Designing a minibinder against a YlbF family regulator

The target is a YlbF family regulator from an Oscillospiraceae bacterium.

Target sequence: MVVDWRNYIGGNKMRNTIIEKAQELGSLIAESPEKERLVNAGDAMNNDEEATTLLRTYNENRKTATENLRGKEPTKEELEEYRNYVQAEFNKIAGNKLIAEYIEASKEFDLLVNQVNAVLSYFITGEEQASAEGGCSGNCSSCSSCH

Starting binder sequence: SDDRDELLALFADLNELIELLERAKRRRDDDDDIRDLLRRIRIAFNRLIDAYARYEDRHEDDGRRGVDDLALQIRYIRVDLRPADVLIYYDYDN

Computed backbone of the complex, before any changes:
């Protein structure tokens, strides 16, 4: 009888276990209260005529502002005007309660995902979790880069 | 979708360039290296603007589907305006 030790060599068996745990983690995230809140907020917003009208108007205004920057070297003042205009237009729609709920749900879900990623990064690299510039720092309410 | 994946890849590229710039500033790298990173950020920013405009054109009828498009719009604001701030601070004020 030849014992097939290749089924027990750490690389192949351990890899399968790692993938199984990653799938379990993904399922937990998909089933999380944070994800449920995000999905429900999105559905409510998407089915509301006032919210979708505000979003459509925002998109048109931002597209116009973006066209003013395309194909040129903007001055500092032009870039500041673009940046401030787009932020102000977004702030207008963020006053809608359904859009605001979606924004908050998105922040909470991003926080969960970033915490999971920080744990994974700690074990992969051995570094203590610091809020990377692209991650949600202690002061990053928007999670400007959720990557 | 392929369009969404393209935008996410461009966001990731831009964030990586910004992180490289911030590390280069902390290391006090050569001014030519800093200027090269700023030029690459400008190019990546223009690419993102063009790609997002194409995405919006292809998905303009988004009132029926909202969630993925709004998530992308929120990410655009929260991520895309950072390059503008970086260029303003590092390219024009320094």
């Amino acid at each position: 009888m030849v014992v097939d030790w290749r089924n027990y060599i750490g690389g192949n068996k351990m890899r399968n276990t790692i993938i199984e745990k990653a799938q379990e983690l993904g399922s937990l995230i998909a089933e999380s209260p944070e994800k449920e809140r995000l999905v429900n907020a999105g559905d409510a917003m998407n089915n509301d005529e006032e919210a979708t009208t505000l979003l459509r108007t925002y998109n048109e205004n931002r597209k116009t502002a973006t066209e003013n920057l395309r194909g040129k070297e903007p001055t500092k003042e032009e870039l500041e005007e673009y940046r401030n205009y787009v932020q102000a237009e977004f702030n207008k729609i963020a006053g809608n309660k359904l859009i605001a709920e979606y924004i908050e749900a998105s922040k909470e879900f991003d926080l969960l995902v970033n915490q999971v990623n920080a744990v994974l990064s700690y074990f992969i690299t051995g570094e203590e979790q610091a809020s990377a510039e692209g991650g949600c720092s202690g002061n990053c309410s928007s999670c400007s880069s959720c990557h | 979708s392929d369009d969404r994946d393209e935008l996410l890849a461009l966001f990731a590229d831009l964030n990586e360039l910004i992180e490289l710039l911030e590390r280069a500033k902390r290391r006090r790298d050569d001014d030519d290296d800093i200027r090269d990173l700023l030029r690459r950020i400008r190019i990546a920013f223009n690419r993102l603007i063009d790609a997002y405009a194409r995405y919006e054109d292809r998905h303009e009828d988004d009132g029926r589907r909202g969630v993925d498009d709004l998530a992308l719009q929120i990410r655009y604001i929260r991520v895309d305006l950072r390059p503008a701030d970086v260029l303003i601070y590092y390219d024009y004020d320094n």

No binding measurements enter what follows; every structure and outcome is a prediction.

Are the binder mutations L81A and L87N good or bad for binding? Very bad, in the prediction. L81 rests against target R83, V86 and Q87, and L87 against target L79, but the variant has no reliable placement. Both mutations remove nonpolar surface, a plausible cause. The starting design remains the current lead.

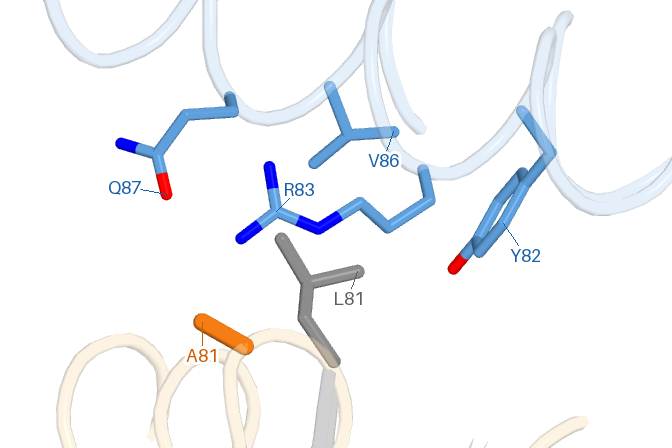
Binder L81A on the earlier pose near target R83, V86 and Q87, with the old side chain gray, the new one orange and the target blue. Only one of the repeated predictions is pictured each time, with dashes for its possible hydrogen bonds; the description keeps to bonds found in a majority of the models.

What happens to binding with E22I and L87Y? It likely drops sharply. E22 has no lasting contact to lose, so suspicion falls on L87, where a bulky tyrosine may fit poorly against target L79. No convincing complex forms to confirm this.

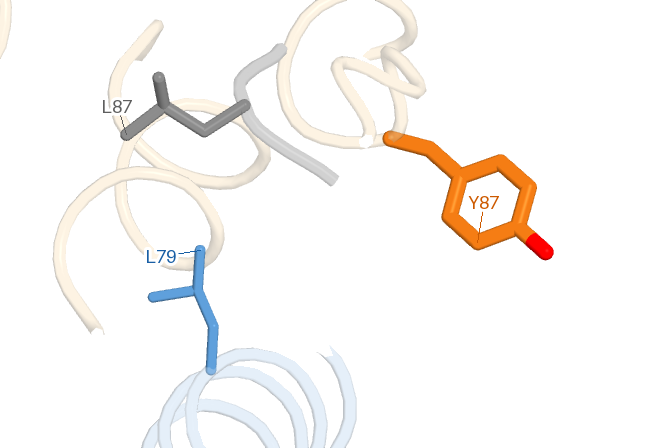
Binder L87Y on the earlier pose, beside target L79.

Is the D50E, R78S, L81H variant an improvement or a regression? A predicted regression, with an uncertain binding mode. D50 pairs with target R70, while R78 bonds to target S106 and D110. Serine cannot match arginine's reach or charge, and histidine makes position 81 more polar, so any of the three could contribute.

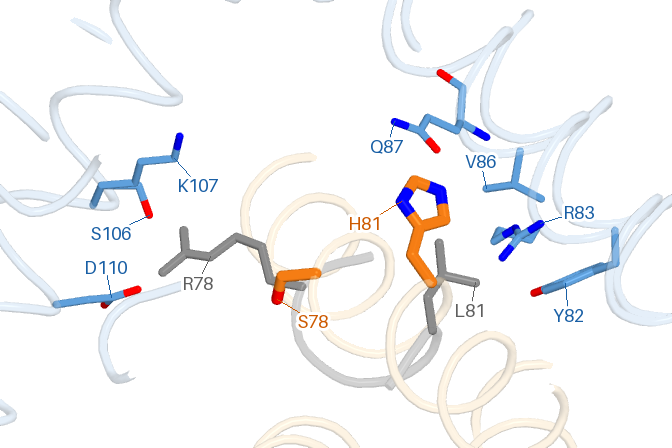
Binder L81H and R78S with target R83, V86, Q87, S106 and D110.

Do R42M, F45Y and D85E improve complementarity with the target? No, modelled binding is far worse, and the binder finds no dependable position. Methionine cannot keep R42's salt bridge to target E73, and a longer acid may disturb D85's bridge to target R83. Tyrosine also adds a hydroxyl where F45 grazes target L79 and Y82.

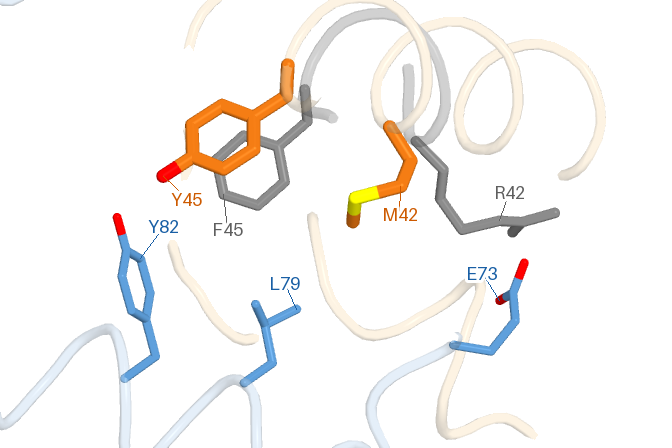
Binder F45Y and R42M on the earlier pose, with target E73, L79 and Y82.

What consequence do I74L, V79T and R82F have for binding? It is expected to become much weaker, with no trustworthy pose. I74 sits against target F90, Y102 and I103, where leucine's different branching might matter. Phenylalanine also forfeits R82's salt bridge to target E133, whereas V79 has no regular partner.

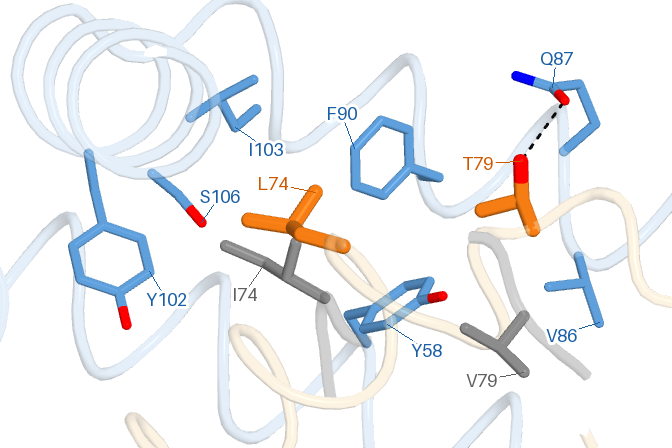
Binder I74L and V79T, with target residues including F90, Y102 and I103.

Is the R82N, A84K, D93H variant worth pursuing? No, it is predicted to bind far worse and cannot be placed with confidence. It removes the charges that pair with target E133 and K76. It also puts lysine where the small A84 meets target L79 and R83, inviting crowding and repulsion.

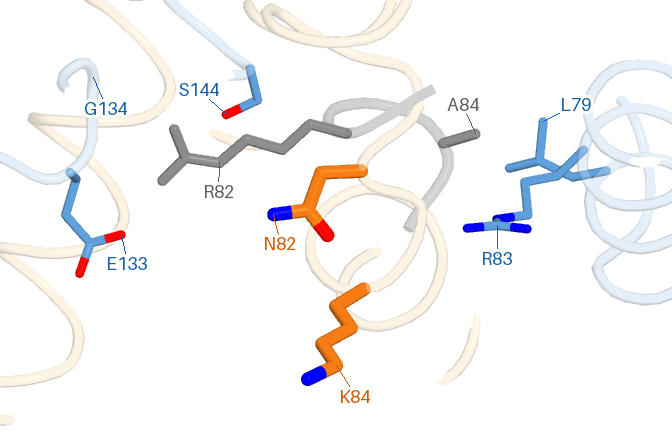
Binder A84K and R82N on the earlier pose, with target L79, R83 and E133.

Good or bad for binding: E56H, R78S and I88A? Very bad, by computation, with the arrangement left unresolved. E56 and R78 give up the charges that bridge to target R62 and D110. Alanine is probably too short to cover target K76, L79 and E80 as I88 does.

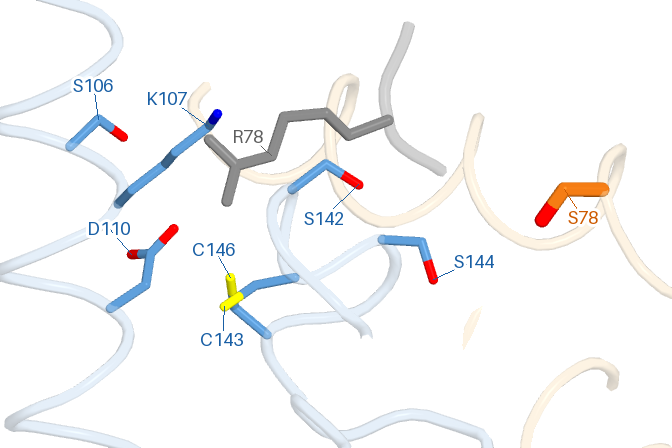
Binder R78S on the earlier pose, near target S106, K107 and D110.

What happens to binding in the E19R, E56D, A71E variant? It likely goes up, and this becomes the current lead. R19 lies against target E133, apparently suiting that acidic residue. D56 keeps the bridge to target R62 and also meets target K63, while E71 only brushes target Y102.

The binder shifts too. Its R75 gains a bridge to target D110 and its D50 bonds to the backbone of target G71, although the bridges from D50 to target R70 and from D57 to target K63 disappear. No single mutation can claim the gain.

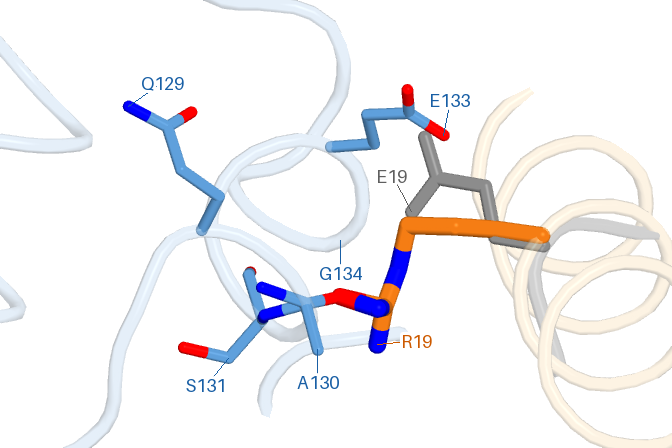
Binder E19R near target E133 and G134, with the old binder laid onto the new pose.

Are R65Y, V67P and Y76H an improvement or a regression over the current lead? A predicted improvement, and all three are carried forward. Loop residue R65 sits near the similarly charged target K63; tyrosine removes that likely repulsion, packs against target R56 and makes a backbone hydrogen bond to target N46. H76 meets target R62, where Y76 has no stable contact in the previous lead. P67, at the start of the third helix, gives up valine's contact with target N46, which binder L70 now touches.

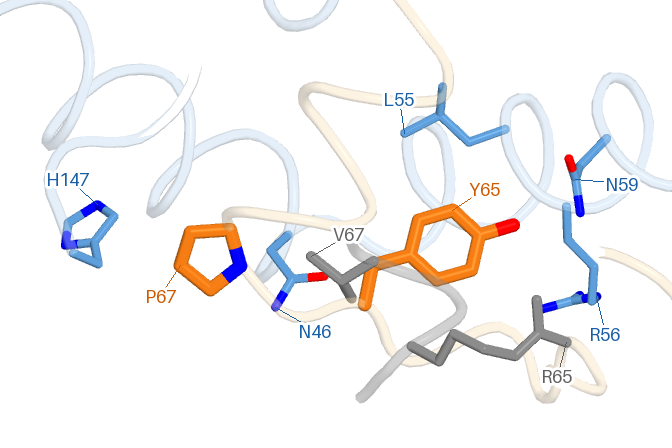
Binder R65Y and V67P near target N46, R56 and N59, with the old binder laid onto the new pose.

Do A53L, L70M and R78N improve complementarity? No, computed binding worsens. L53 extends from target R70 to T66 and E67, and M70 adds target L55 to M45 and N46. However, N78 loses arginine's bonds to target S106 and D110, and binder F45 and I49 leave target Y82. Those losses may outweigh the extra packing.

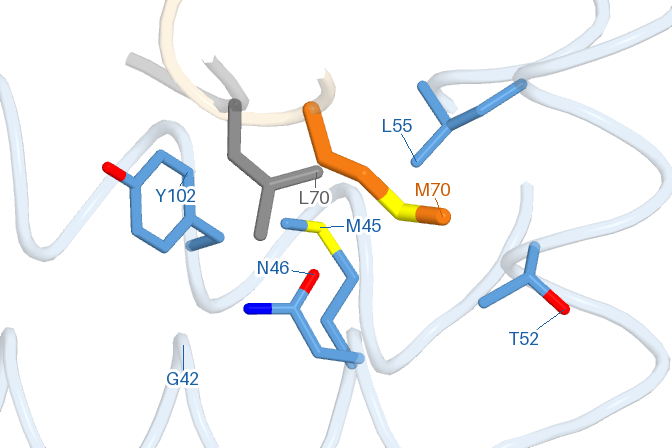
Binder L70M with target M45, N46 and L55.

What consequence do H59I and L70F have for binding? It becomes much stronger in the model, making this the current lead. As the pose shifts, position 70 moves from target M45 and N46 to T52, L55 and R56. A flat aromatic ring plausibly suits the leucine and the arginine's long side chain. I59 makes no persistent contact, so F70 is the likelier contributor, though it is not tested alone.

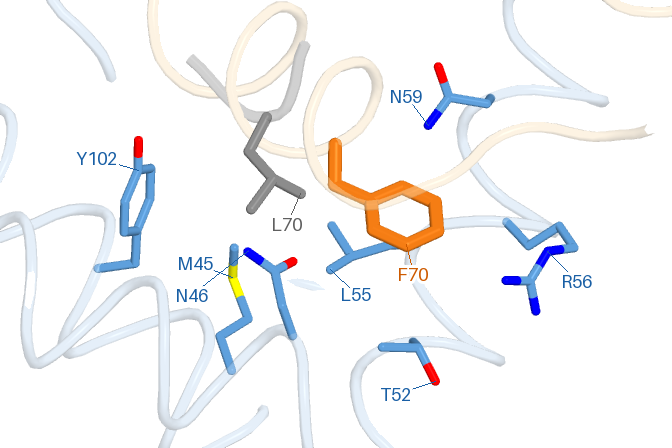
Binder L70F among target T52, L55 and R56.

Is the I77G, Y92F variant worth pursuing? No, predicted binding is far worse. Glycine abandons I77's packing on target F90 and may loosen the third helix. Phenylalanine lacks the hydroxyl for Y92's bond to the backbone of target P74, and only skims target T75, K76 and L79 in the altered pose.

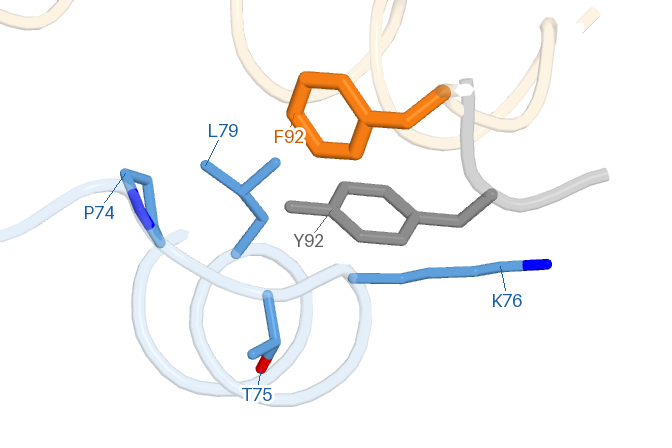
Binder Y92F beside target P74, T75, K76 and L79.

Are Y52M and Q73I good or bad for binding? Bad, as modelled. M52 still touches target R62 and T66, but I73 cannot keep glutamine's hydrogen bond to R62 and packs on target Y58 and N59 instead. The binder moves, and its D50 loses the bond to target G71. Position 73 may need a polar tip.

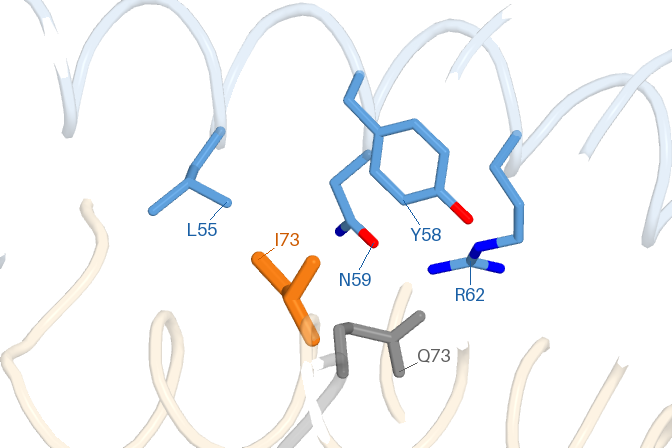
Binder Q73I with target L55, Y58, N59 and R62.

What happens to binding with Q73I, A84L and I88L? It likely goes down. I73 meets target L55, Y58 and N59 but again lacks the bond to R62. L84 adds target Y82, and L88 trades target K76 for R83. Binder F45, I49 and Y52 each lose a contact as the pose changes, so local gains may come at the second helix's expense.

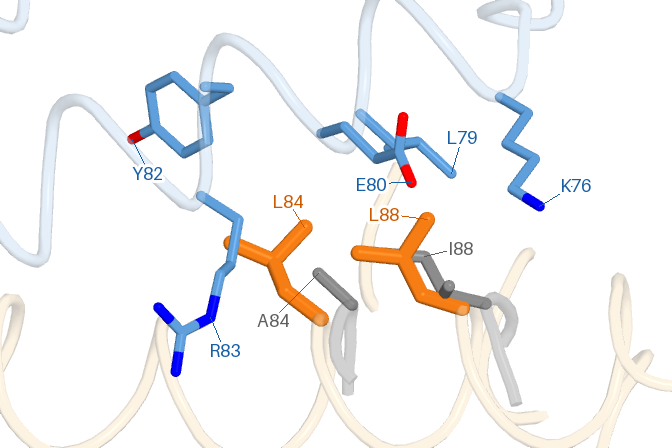
Binder I88L and A84L with target K76, L79, E80, Y82 and R83.

Is the A53G, D56T, D80L variant an improvement or a regression? A large predicted regression, with no credible docking. Glycine removes the methyl group touching target R70, and threonine lacks the charge that pairs with target R62. D80 makes only glancing contacts, leaving leucine's part unclear.

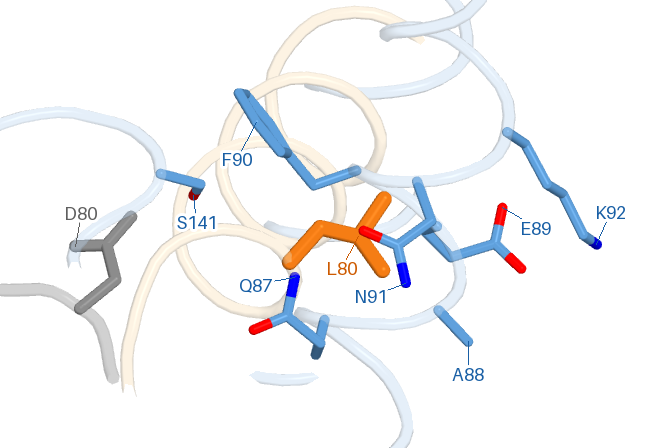
Binder D80L on the earlier pose, with target residues including Q87 and F90.

Do N15E, F45Y and E60L improve complementarity? No, expected binding falls steeply and the placement becomes doubtful. N15 has no steady partner, but leucine cannot keep E60's bridge to target K63. F45 nestles among target L69, L79 and Y82, where a hydroxyl may be unwelcome; both variants carrying F45Y fare poorly.

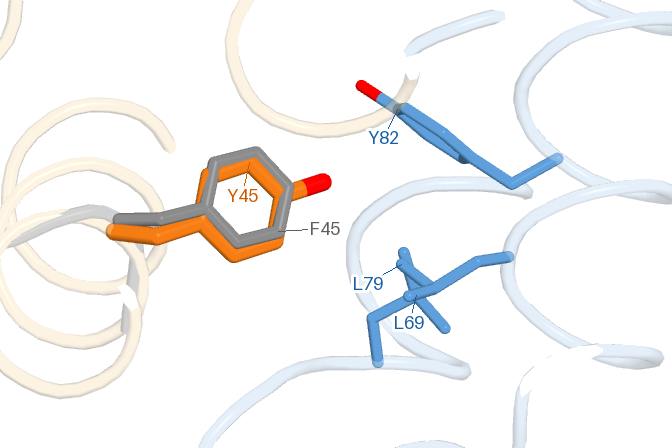
Binder F45Y among target L69, L79 and Y82.

What consequence do L81R, D85Q and D93H have for binding? It is predicted to become far weaker, with no settled complex. R81 would bring positive charge near target R83 just as Q85 removes the acid that pairs with it. D93 hardly reaches target K76 in the current lead, so it probably matters less.

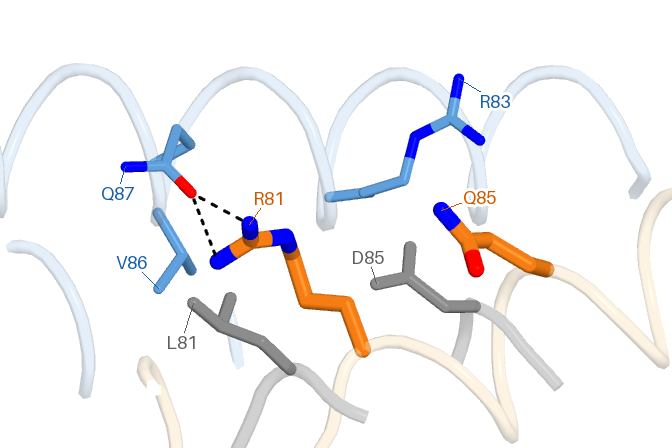
Binder L81R and D85Q with target R83, V86 and Q87.

Is the I49L, Y52M variant worth pursuing? No, it binds far worse in the prediction. L49 keeps target T66 and L69 but exchanges Y82 for R70, and M52 keeps target R62 but loses T66. The pose shifts, and binder F45 also leaves target Y82. New salt bridges from binder D50 and D57 apparently do not compensate.

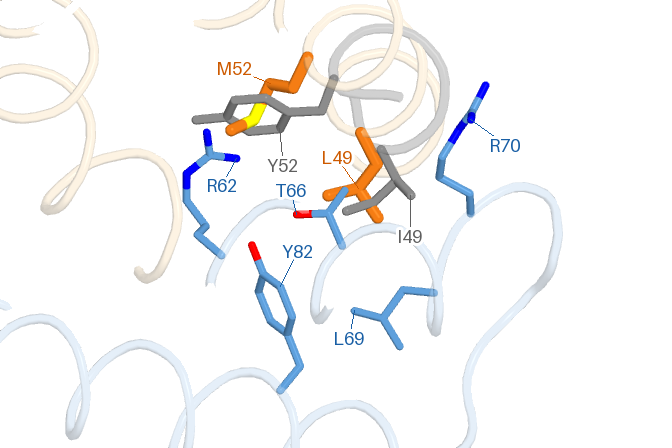
Binder I49L and Y52M with target R62, T66, L69, R70 and Y82.

The best design overall carries E19R, E56D, H59I, R65Y, V67P, L70F, A71E and Y76H. It is predicted to bind far better than the start, with a confidently modelled interface.

Final binder sequence: SDDRDELLALFADLNELIRLLERAKRRRDDDDDIRDLLRRIRIAFNRLIDAYARYDDRIEDDGRYGPDDFELQIRHIRVDLRPADVLIYYDYDN

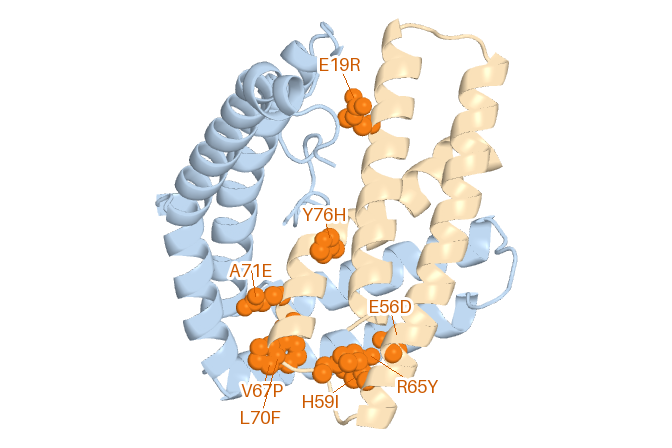
The final complex, with the target pale blue, the binder pale orange and the changed side chains as orange spheres.

What does this target want from a binder? The predictions favor well-fitted nonpolar side chains along the second and third helices, though mutations always come in groups, so each preference is an inference. Binder F45 and I49 cover target L69 and Y82, and Y52 covers target R62 and T66. An aromatic at binder position 70 meets target T52, L55 and R56, with Y65 nearby. I74 and I77 pack on target Y102, I103 and F90, while L81, L87 and I88 cover the stretch from target K76 to Q87.

Around that packing, the predictions favor acids at binder positions 56, 60 and 85, facing target R62, K63 and R83, and arginines at 42 and 75, facing target E73 and D110. Binder Q73 and Y92 supply hydrogen bonds to target R62 and the P74 backbone.

The changes to avoid are those that recur in poorer variants: shrinking L81 or making it polar, replacing L87, adding a hydroxyl to F45, swapping Y52 for methionine, and removing the charge at 56 or the polar tip at 73. Replacing R78 also accompanies predicted losses, although it is not among the final design's main contacts. Extra local contacts bring no predicted benefit in the variants where the second helix loses its hold on target Y82.